A histidine on a helix of the target is the landmark of this site, beside a patch of valines and neighbouring β-strands. The target is NADH dehydrogenase [ubiquinone] 1 alpha subcomplex subunit 2, and the binder is a 125-residue nanobody. All structures and outcomes here are computed rather than measured, so real binding may differ.

Target sequence: MAAPAVRAIGSNLSKNLREIRLHFCQTSAGSQGARDFVQQHYVTLKKANPEFPILIRECSAVQPRLWVRYALGKEQSVPLDSMSADQVAKVLEHAVSVKV

Starting binder: EVQLLESGGGLVQPGGSLRLSCAASGRTLGILRSGWFRQAPGKGREFVATIDIIKDSTYYGDSVKGRFTISRDNSKNTAYLQMNSLRAEDTAVYYCAAGSGNTDDYSSPGGYKYWGQGTQVTVSS

Computed backbone of the complex, before any changes:
Amino acid sequence: MAAPAVRAIGSNLSKNLREIRLHFCQTSAGSQGARDFVQQHYVTLKKANPEFPILIRECSAVQPRLWVRYALGKEQSVPLDSMSADQVAKVLEHAVSVKV
Amino acid sequence: EVQLLESGGGLVQPGGSLRLSCAASGRTLGILRSGWFRQAPGKGREFVATIDIIKDSTYYGDSVKGRFTISRDNSKNTAYLQMNSLRAEDTAVYYCAAGSGNTDDYSSPGGYKYWGQGTQVTVSS
Repeated sequence: MAAPAVRAIGSNLSKNLREIRLHFCQTSAGSQGARDFVQQHYVTLKKANPEFPILIRECSAVQPRLWVRYALGKEQSVPLDSMSADQVAKVLEHAVSVKV
Repeated sequence: EVQLLESGGGLVQPGGSLRLSCAASGRTLGILRSGWFRQAPGKGREFVATIDIIKDSTYYGDSVKGRFTISRDNSKNTAYLQMNSLRAEDTAVYYCAAGSGNTDDYSSPGGYKYWGQGTQVTVSS
């Protein structure tokens, strides 16, 4: 079952965003929410946004972080440390909604 | 890398209303918490209100509960403080604040990384 935030995003990733990248550690506790978010929601998001780049990078000993590329090459990021999967989903919904 | 600009302050009679705005510019993706603090002459900085996007929650200082409402419009990168039933003791410089917090320090100035310049609110007959 998709989280409310993932359902709200739907097929709209490309409206304001050009690319997202999720970086996180494959084993650390601080990345558990990011791992869970990918396991629970990646397929739903990719099916709804088949041409939108969603890059997943698992690395040893990295702090989890969402990177977002907006129009005109503008990039921003936000740490995801110790967030739950639902909170990670809310960060992504926020990223879609903010004006850059 | 984030700038906050308050507006909406001014002079108002007791019982009146004002709406403060806090427009954010710059790298705004990391702003997950927006808050308001105030400082009256000769007093320390007092927590007024906060809105937390991640927890989907609002919090208020005891002296303003029921009278003030915080809200946020992400499409405009702007937080608002609606102040109703204003009293003389609400007279202060109001500062907007922003941070990345998903933490319990929402009522402490240390929980916010970015601050505005302040806007004066004066409640006088």

Numbering runs sequentially along each chain, without an antibody scheme, and all mutations are in the binder.

At the start, the target's His94 forms hydrogen bonds with the backbone of binder Leu29 and Ile31 in CDR1, while binder Leu32 and Ile53 rest against it. Leu29 also lies across the target's strands, and Ile54 in CDR2 leans on the helix. The binder's framework residues Asn74 and Asn77 hydrogen-bond near the target's C-terminus.

## Candidate 1: position 102

With p.Asn102Thr, the predicted grip on the target neither tightens nor loosens. In CDR3, Asn102 only grazes target Gln87, and threonine only grazes target Met83. One small polar residue replaces another at the rim of the interface, apparently with little to gain or lose. The starting design stays in place.

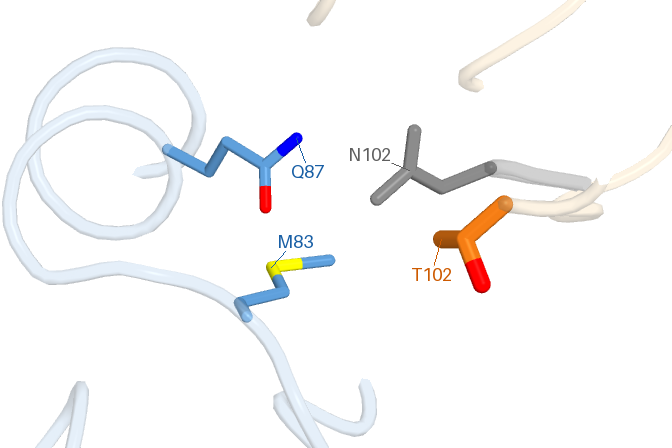
Close-up of p.Asn102Thr, with the old side chain in gray, the new one in orange, and target Met83 and Gln87 in blue. These views use one predicted model apiece and draw its polar contacts as dashes; the discussion ignores those that don't recur across predictions.

## Candidate 2: position 53

The binder with p.Ile53Tyr is predicted to be a far weaker hit than the starting design. Ile53 in CDR2 rests against target His94, whereas the tyrosine variant cannot be placed reliably on the target. A long aromatic side chain may not fit where a compact aliphatic one does.

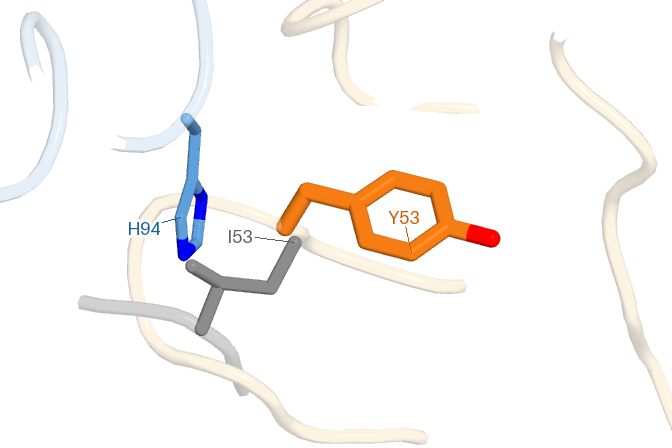
The p.Ile53Tyr mutation beside target His94.

## Candidate 3: positions 32 and 53

All told, the p.Leu32Val/p.Ile53Leu variant is expected to bind much more weakly. Leu53 keeps isoleucine's contact with target His94, but the shorter Val32 hardly reaches that histidine, against which Leu32 rests. Binder Ile54, although unchanged, loses its packing against target Lys90 and Val91. Neither mutation can be blamed alone, but together these conservative swaps disturb contacts beyond their own positions.

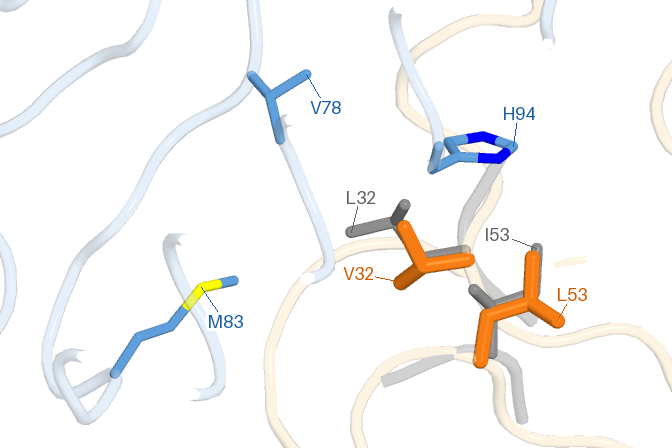
The p.Leu32Val/p.Ile53Leu pair with target Val78, Met83 and His94.

## Candidate 4: arginine at position 31

The p.Ile31Arg form of the binder is modelled to grip far less tightly. Ile31 hydrogen-bonds to target His94 through its backbone, and with arginine no dependable complex emerges. A long, charged side chain may suit these largely nonpolar surroundings poorly, or may alter the shape of the loop.

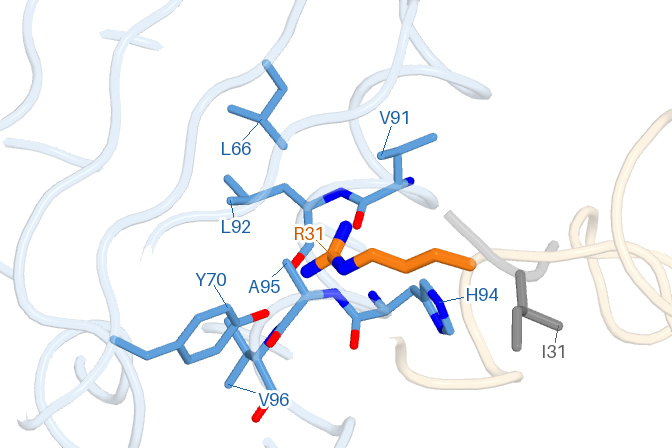
The p.Ile31Arg variant laid onto the earlier design's pose, with target residues including Leu66, Tyr70, Val91 and His94.

## Candidate 5: valine at position 31

Placing p.Ile31Val on the binder sends predicted binding sharply down against the starting design. Valine is hydrophobic, β-branched and just one carbon smaller, yet the binder's position becomes uncertain. The original backbone bond to target His94 does not explain this, since valine could make it too. Isoleucine's exact shape may help support the loop.

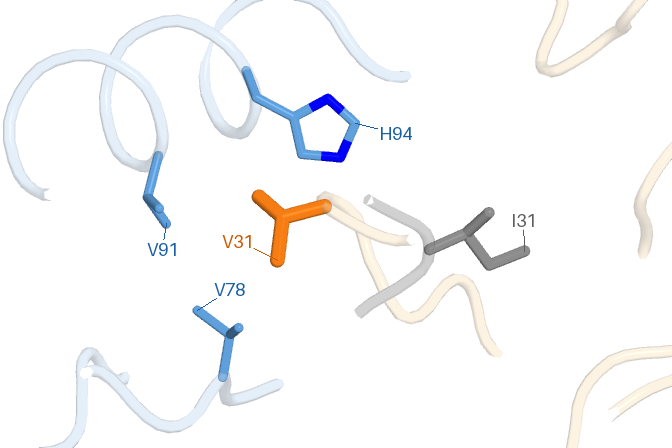
The p.Ile31Val variant superposed on the earlier design's pose, with target Val78, Val91 and His94.

## Candidate 6: aspartate at position 31

With p.Ile31Asp, the computed grip loosens greatly. The arrangement in which residue 31 bonds to target His94 gives way to no clear binding mode. Positive, negative and smaller nonpolar replacements all fare badly, which suggests a need for isoleucine's shape and bulk beyond any effect of charge.

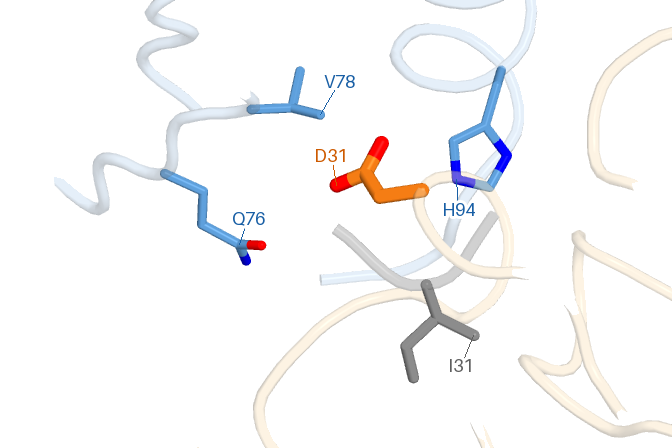
The p.Ile31Asp variant laid onto the earlier design's pose, with target Gln76, Val78 and His94.

## Candidate 7: positions 32 and 56

The binder with p.Leu32Arg/p.Asp56Leu is a far weaker predicted hit than the starting design. Beforehand, Leu32 lies against target His94 and Asp56 in CDR2 just brushes target Lys90. Afterwards, the complex is too uncertain to read. Adding charge at a packing position or removing an acid near a lysine could each be costly.

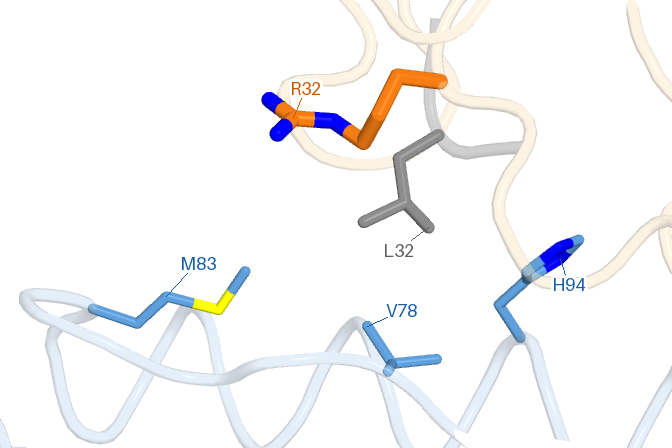
The p.Leu32Arg mutation with target Val78, Met83 and His94.

## Candidate 8: positions 31 and 56

Overall, the p.Ile31Trp/p.Asp56Ala variant is predicted to bind much more weakly. It has no settled placement, so neither Ile31's backbone bond to target His94 nor Asp56's light touch on target Lys90 has a counterpart to inspect. The result fits the sensitivity of position 31, although losing the aspartate may contribute.

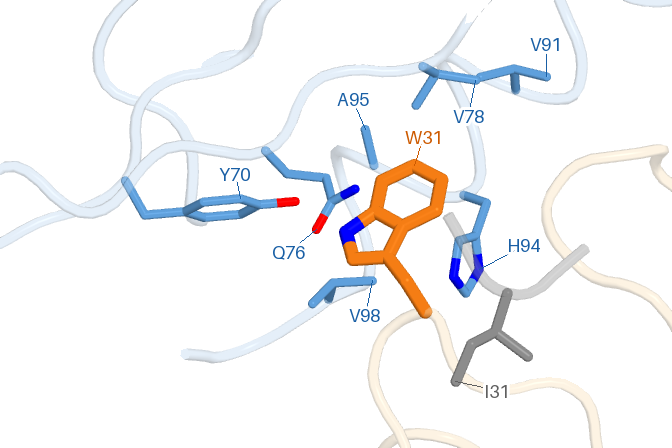
The p.Ile31Trp mutation among target residues including Tyr70, Val78, His94 and Val98.

## Candidate 9: positions 27 and 29

The p.Arg27Ile/p.Leu29Tyr form of the binder is expected to grip the target more tightly. In CDR1, Arg27 hydrogen-bonds to the backbone of target Glu75 and lies against Gln76. Isoleucine gives up that bond but keeps Gln76 and adds packing against target Tyr70, Lys74 and Val100.

Tyr29 retains leucine's contacts with target Val68, Gln76, Ser77, Val78 and Ala95, and its backbone bond to His94, though not the one to Gln76. It also packs against target Tyr70, Val91 and His94 and hydrogen-bonds to the backbone of Leu66. Tyrosine seems well suited to the space between strands and helix, with a ring to cover nonpolar surface and a hydroxyl to meet a polar partner.

Elsewhere, binder Leu32 gains contact with target Val78, and binder Asn102 now bonds to the backbone of target Ser82 and rests on Met83. The mutations share the credit, and both are carried forward in the best design so far.

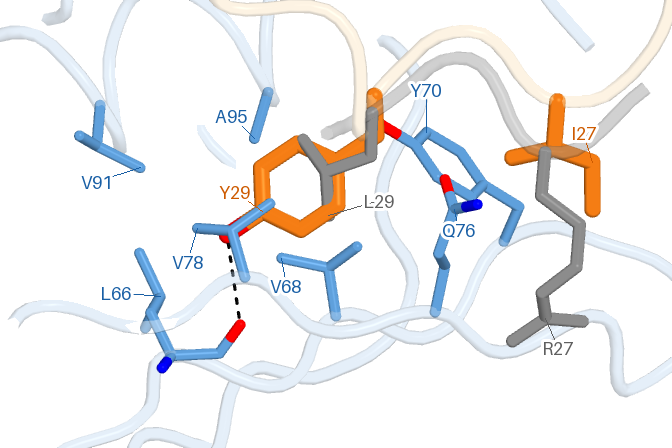
The p.Arg27Ile/p.Leu29Tyr pair with target Leu66, Val68, Tyr70, Gln76, Val78, Val91 and Ala95.

## Candidate 10: position 29

With p.Tyr29Pro on the binder, predicted binding is down against the best design so far. Proline still touches target Val68, Gln76, Val78 and Ala95, but loses tyrosine's other packing and its bonds to Leu66 and His94. The newly gained contacts of binder Leu32 and Asn102 vanish too. Proline's short reach, and its lack of both a hydroxyl and a backbone NH, plausibly account for the drop.

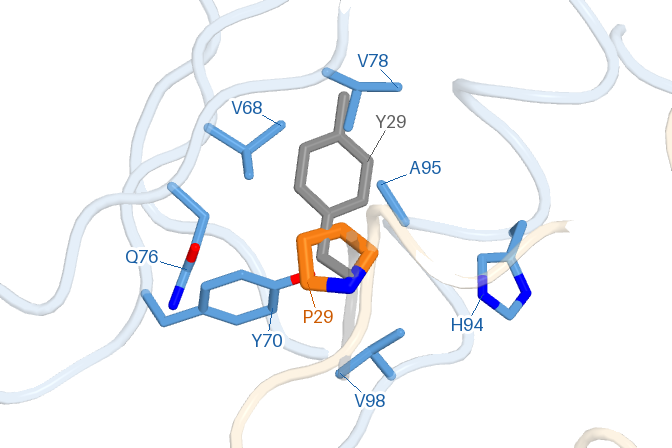
The p.Tyr29Pro mutation among target residues including Val68, Gln76, Val78, His94 and Ala95.

## Candidate 11: positions 31 and 100

The modelled grip of the p.Ile31Gln/p.Ser100Leu variant loosens greatly. Before the change, Ile31 makes its backbone bond to target His94, and Ser100 in CDR3 skims target Val78 and Pro79. Leucine could in principle suit those nonpolar neighbours, but the variant finds no convincing position. Losing Ile31 is a likely cause, though leucine's own effect remains unknown.

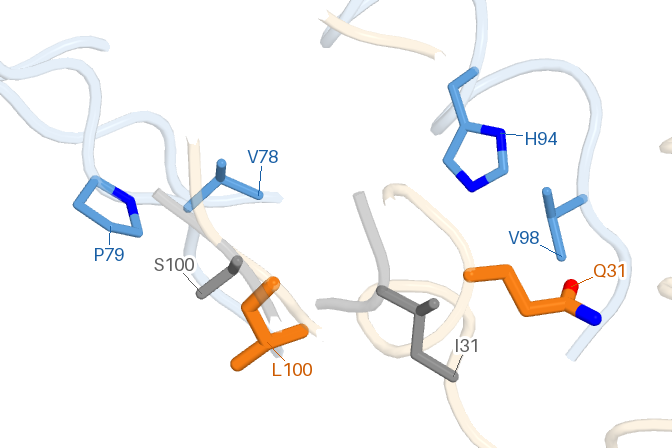
The p.Ile31Gln/p.Ser100Leu pair with target Val78, Pro79, His94 and Val98.

## Candidate 12: position 54

The binder with p.Ile54Ser is computed to be a far weaker hit than the best design so far. Ile54 packs against Gln87, Lys90 and Val91 on the target helix and makes a backbone hydrogen bond to Lys90. With serine, no reliable complex is found. Such a small polar side chain probably cannot cover the valine and the aliphatic stems of the glutamine and lysine.

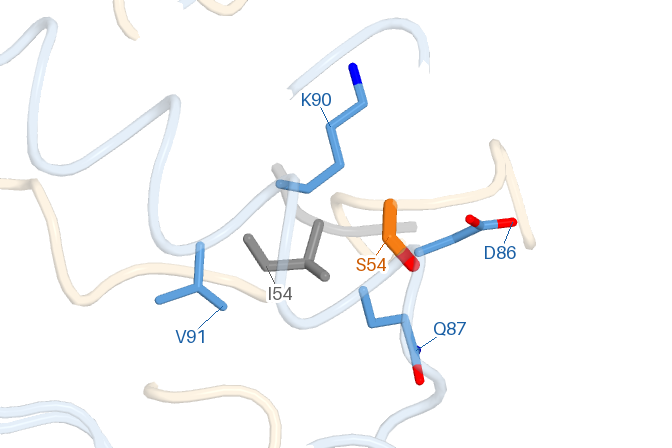
The p.Ile54Ser mutation with target Asp86, Gln87, Lys90 and Val91.

## Candidate 13: positions 29 and 53

All told, the p.Tyr29Arg/p.Ile53Lys variant is expected to bind far more weakly. Tyr29 fills the space between the target's strands and helix, while Ile53 at this stage only brushes target His94. Their replacements leave the binding mode unresolved. Putting charge among the target's valines is probably costly, but the roles of arginine and lysine cannot be separated.

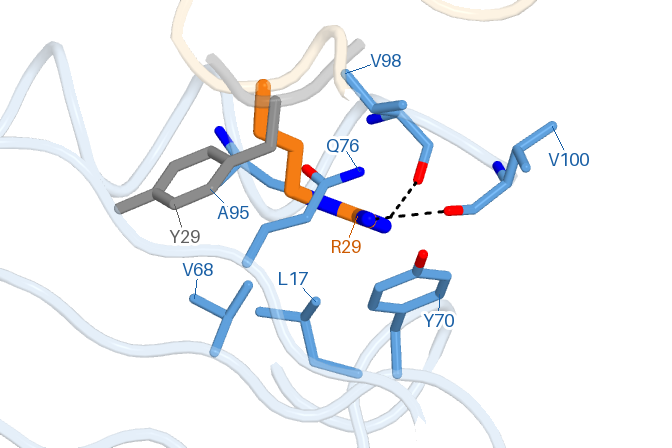
The p.Tyr29Arg mutation among target residues including Val68, Tyr70, Gln76 and Ala95.

## Candidate 14: position 30

The p.Gly30Tyr form of the binder is predicted to grip more tightly. Gly30 in CDR1 has only glancing contact with target Gln76 and Val78, whereas tyrosine packs against Gln76. The ring offers a broad surface where there was no side chain, and replacing glycine may also steady the loop. This mutation joins p.Arg27Ile/p.Leu29Tyr in the best design so far.

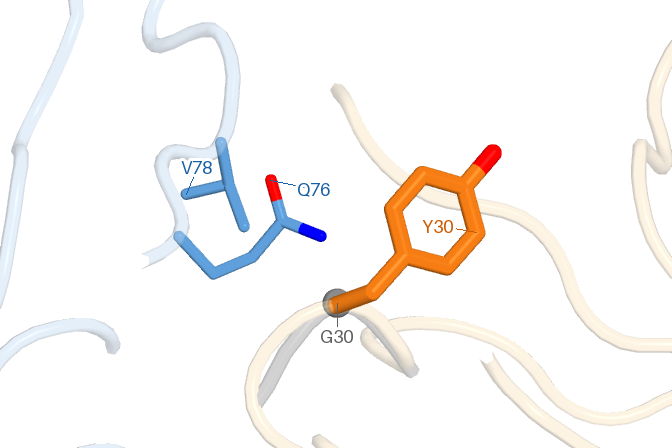
The p.Gly30Tyr mutation with target Gln76 and Val78.

## Candidate 15: arginine at position 102

Adding p.Asn102Arg takes computed binding far below that of the best design so far. Asn102 bonds to the backbone of target Ser82 and rests on Met83, while the arginine variant has no trustworthy placement. Arginine may be too long for this close approach. The neutral result with threonine comes from a design that lacks these contacts, so it need not apply here.

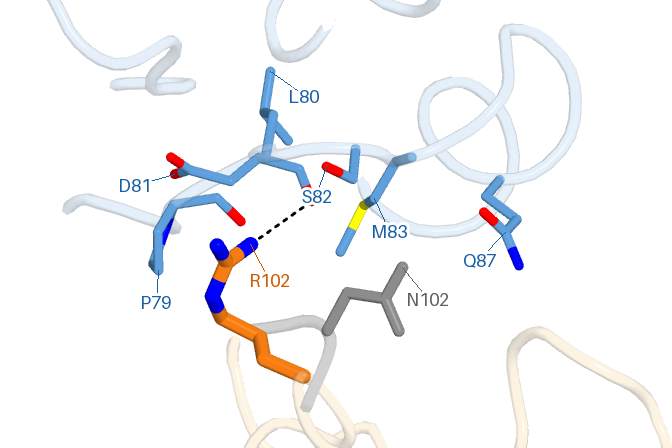
The p.Asn102Arg mutation beside target Pro79 to Met83 and Gln87.

## Candidate 16: positions 27 and 30

With p.Ile27Val/p.Tyr30Phe, the predicted grip loosens sharply. Ile27 nestles against target Tyr70, Lys74, Gln76 and Val100, and Tyr30 against Gln76, but the variant's contacts cannot be assigned with confidence. Only a methyl group and a hydroxyl are removed. A close fit may matter at either position, though the contacts do not explain so large a loss.

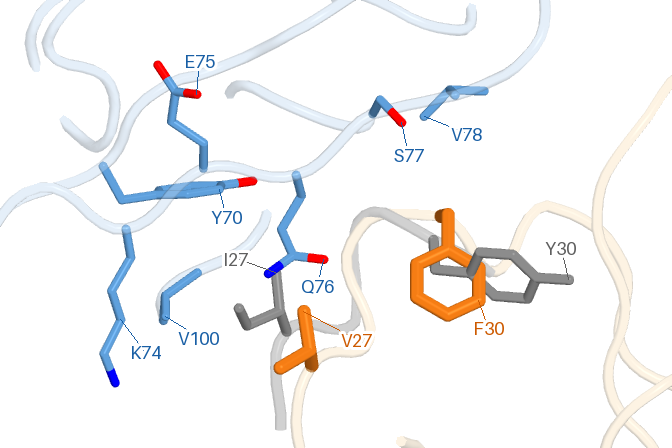
The p.Ile27Val/p.Tyr30Phe pair with target residues including Tyr70, Lys74, Gln76 and Val100.

## Candidate 17: arginine at position 27

The binder with p.Ile27Arg is modelled as a far weaker hit than the best design so far. Restoring the starting residue removes isoleucine from beside target Tyr70 and Val100, and no clear complex remains. Since the starting design accommodates arginine, the preference seems to depend on context: a loop carrying Tyr29 and Tyr30 may rely on isoleucine's packing.

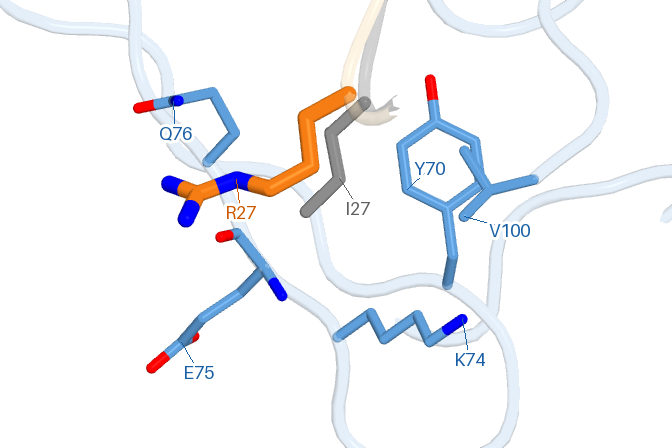
The p.Ile27Arg variant laid onto the earlier design's pose, with target Tyr70, Lys74, Glu75, Gln76 and Val100.

## Candidate 18: positions 30 and 113

Taken as a whole, the p.Tyr30Gly/p.Lys113Asp variant is predicted to bind much more weakly. Glycine gives up tyrosine's packing against target Gln76 and merely grazes Val78, undoing an earlier gain. Binder residue 113 in CDR3 has no lasting target contact as either lysine or aspartate, so any added cost of the charge reversal is presumably indirect.

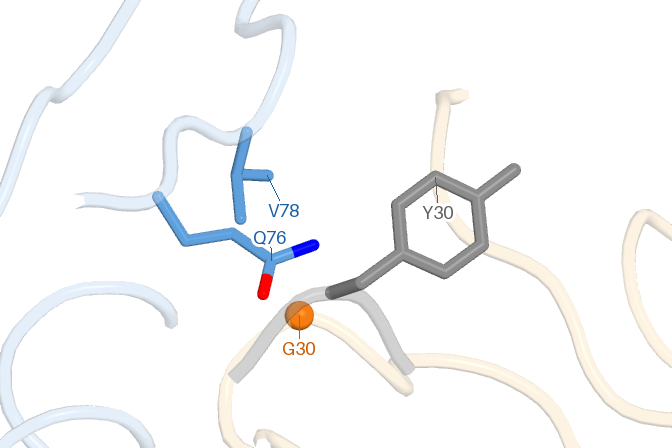
The p.Tyr30Gly mutation with target Gln76 and Val78.

## Candidate 19: tryptophan at position 27

The p.Ile27Trp form of the binder is expected to grip far less tightly. Where isoleucine fits against target Tyr70, Lys74, Gln76 and Val100, tryptophan leaves the binder without a well-defined position. Hydrophobicity alone appears insufficient, and both tryptophan and arginine may be too large for this spot in the current loop.

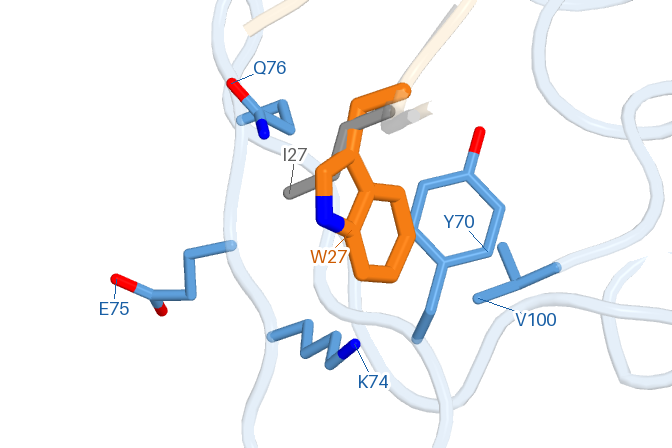
The p.Ile27Trp mutation with target Tyr70, Lys74, Glu75, Gln76 and Val100.

## The resulting design

The best design overall is candidate 14, which carries p.Arg27Ile/p.Leu29Tyr/p.Gly30Tyr. It is predicted to bind far better than the starting design, and its interface is modelled with confidence.

Final binder: EVQLLESGGGLVQPGGSLRLSCAASGITYYILRSGWFRQAPGKGREFVATIDIIKDSTYYGDSVKGRFTISRDNSKNTAYLQMNSLRAEDTAVYYCAAGSGNTDDYSSPGGYKYWGQGTQVTVSS

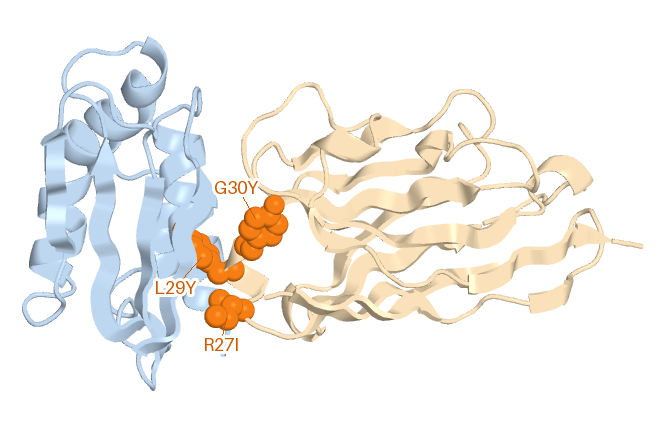
The whole final complex, with the target in pale blue, the binder in pale orange and the side chains of p.Arg27Ile/p.Leu29Tyr/p.Gly30Tyr as orange spheres.

## What this target wants from a binder

The predictions favor an interface led by CDR1. Tyrosine at binder position 29 spans the target's strands and helix and hydrogen-bonds to the backbone of Leu66. It is flanked by a medium-sized aliphatic residue, Ile27, against target Tyr70 and Val100, and by Tyr30 against target Gln76.

Around target His94, they favor keeping the binder's aliphatic Ile31, Leu32 and Ile53, with Ile54 covering the helix nearby. Short polar residues serve the edges: in the final model, binder Asp56 forms a salt bridge with target Lys90, and binder Asn102 bonds to the backbone of target Ser82.

The predictions disfavor charge at binder position 31, larger side chains at 27 and 53, proline at 29, serine at 54 and arginine at 102. Even conservative trimming deserves caution, as valine at 31 shows. This site appears to reward nonpolar side chains of closely matched shape, with polar groups placed where the target offers them a partner.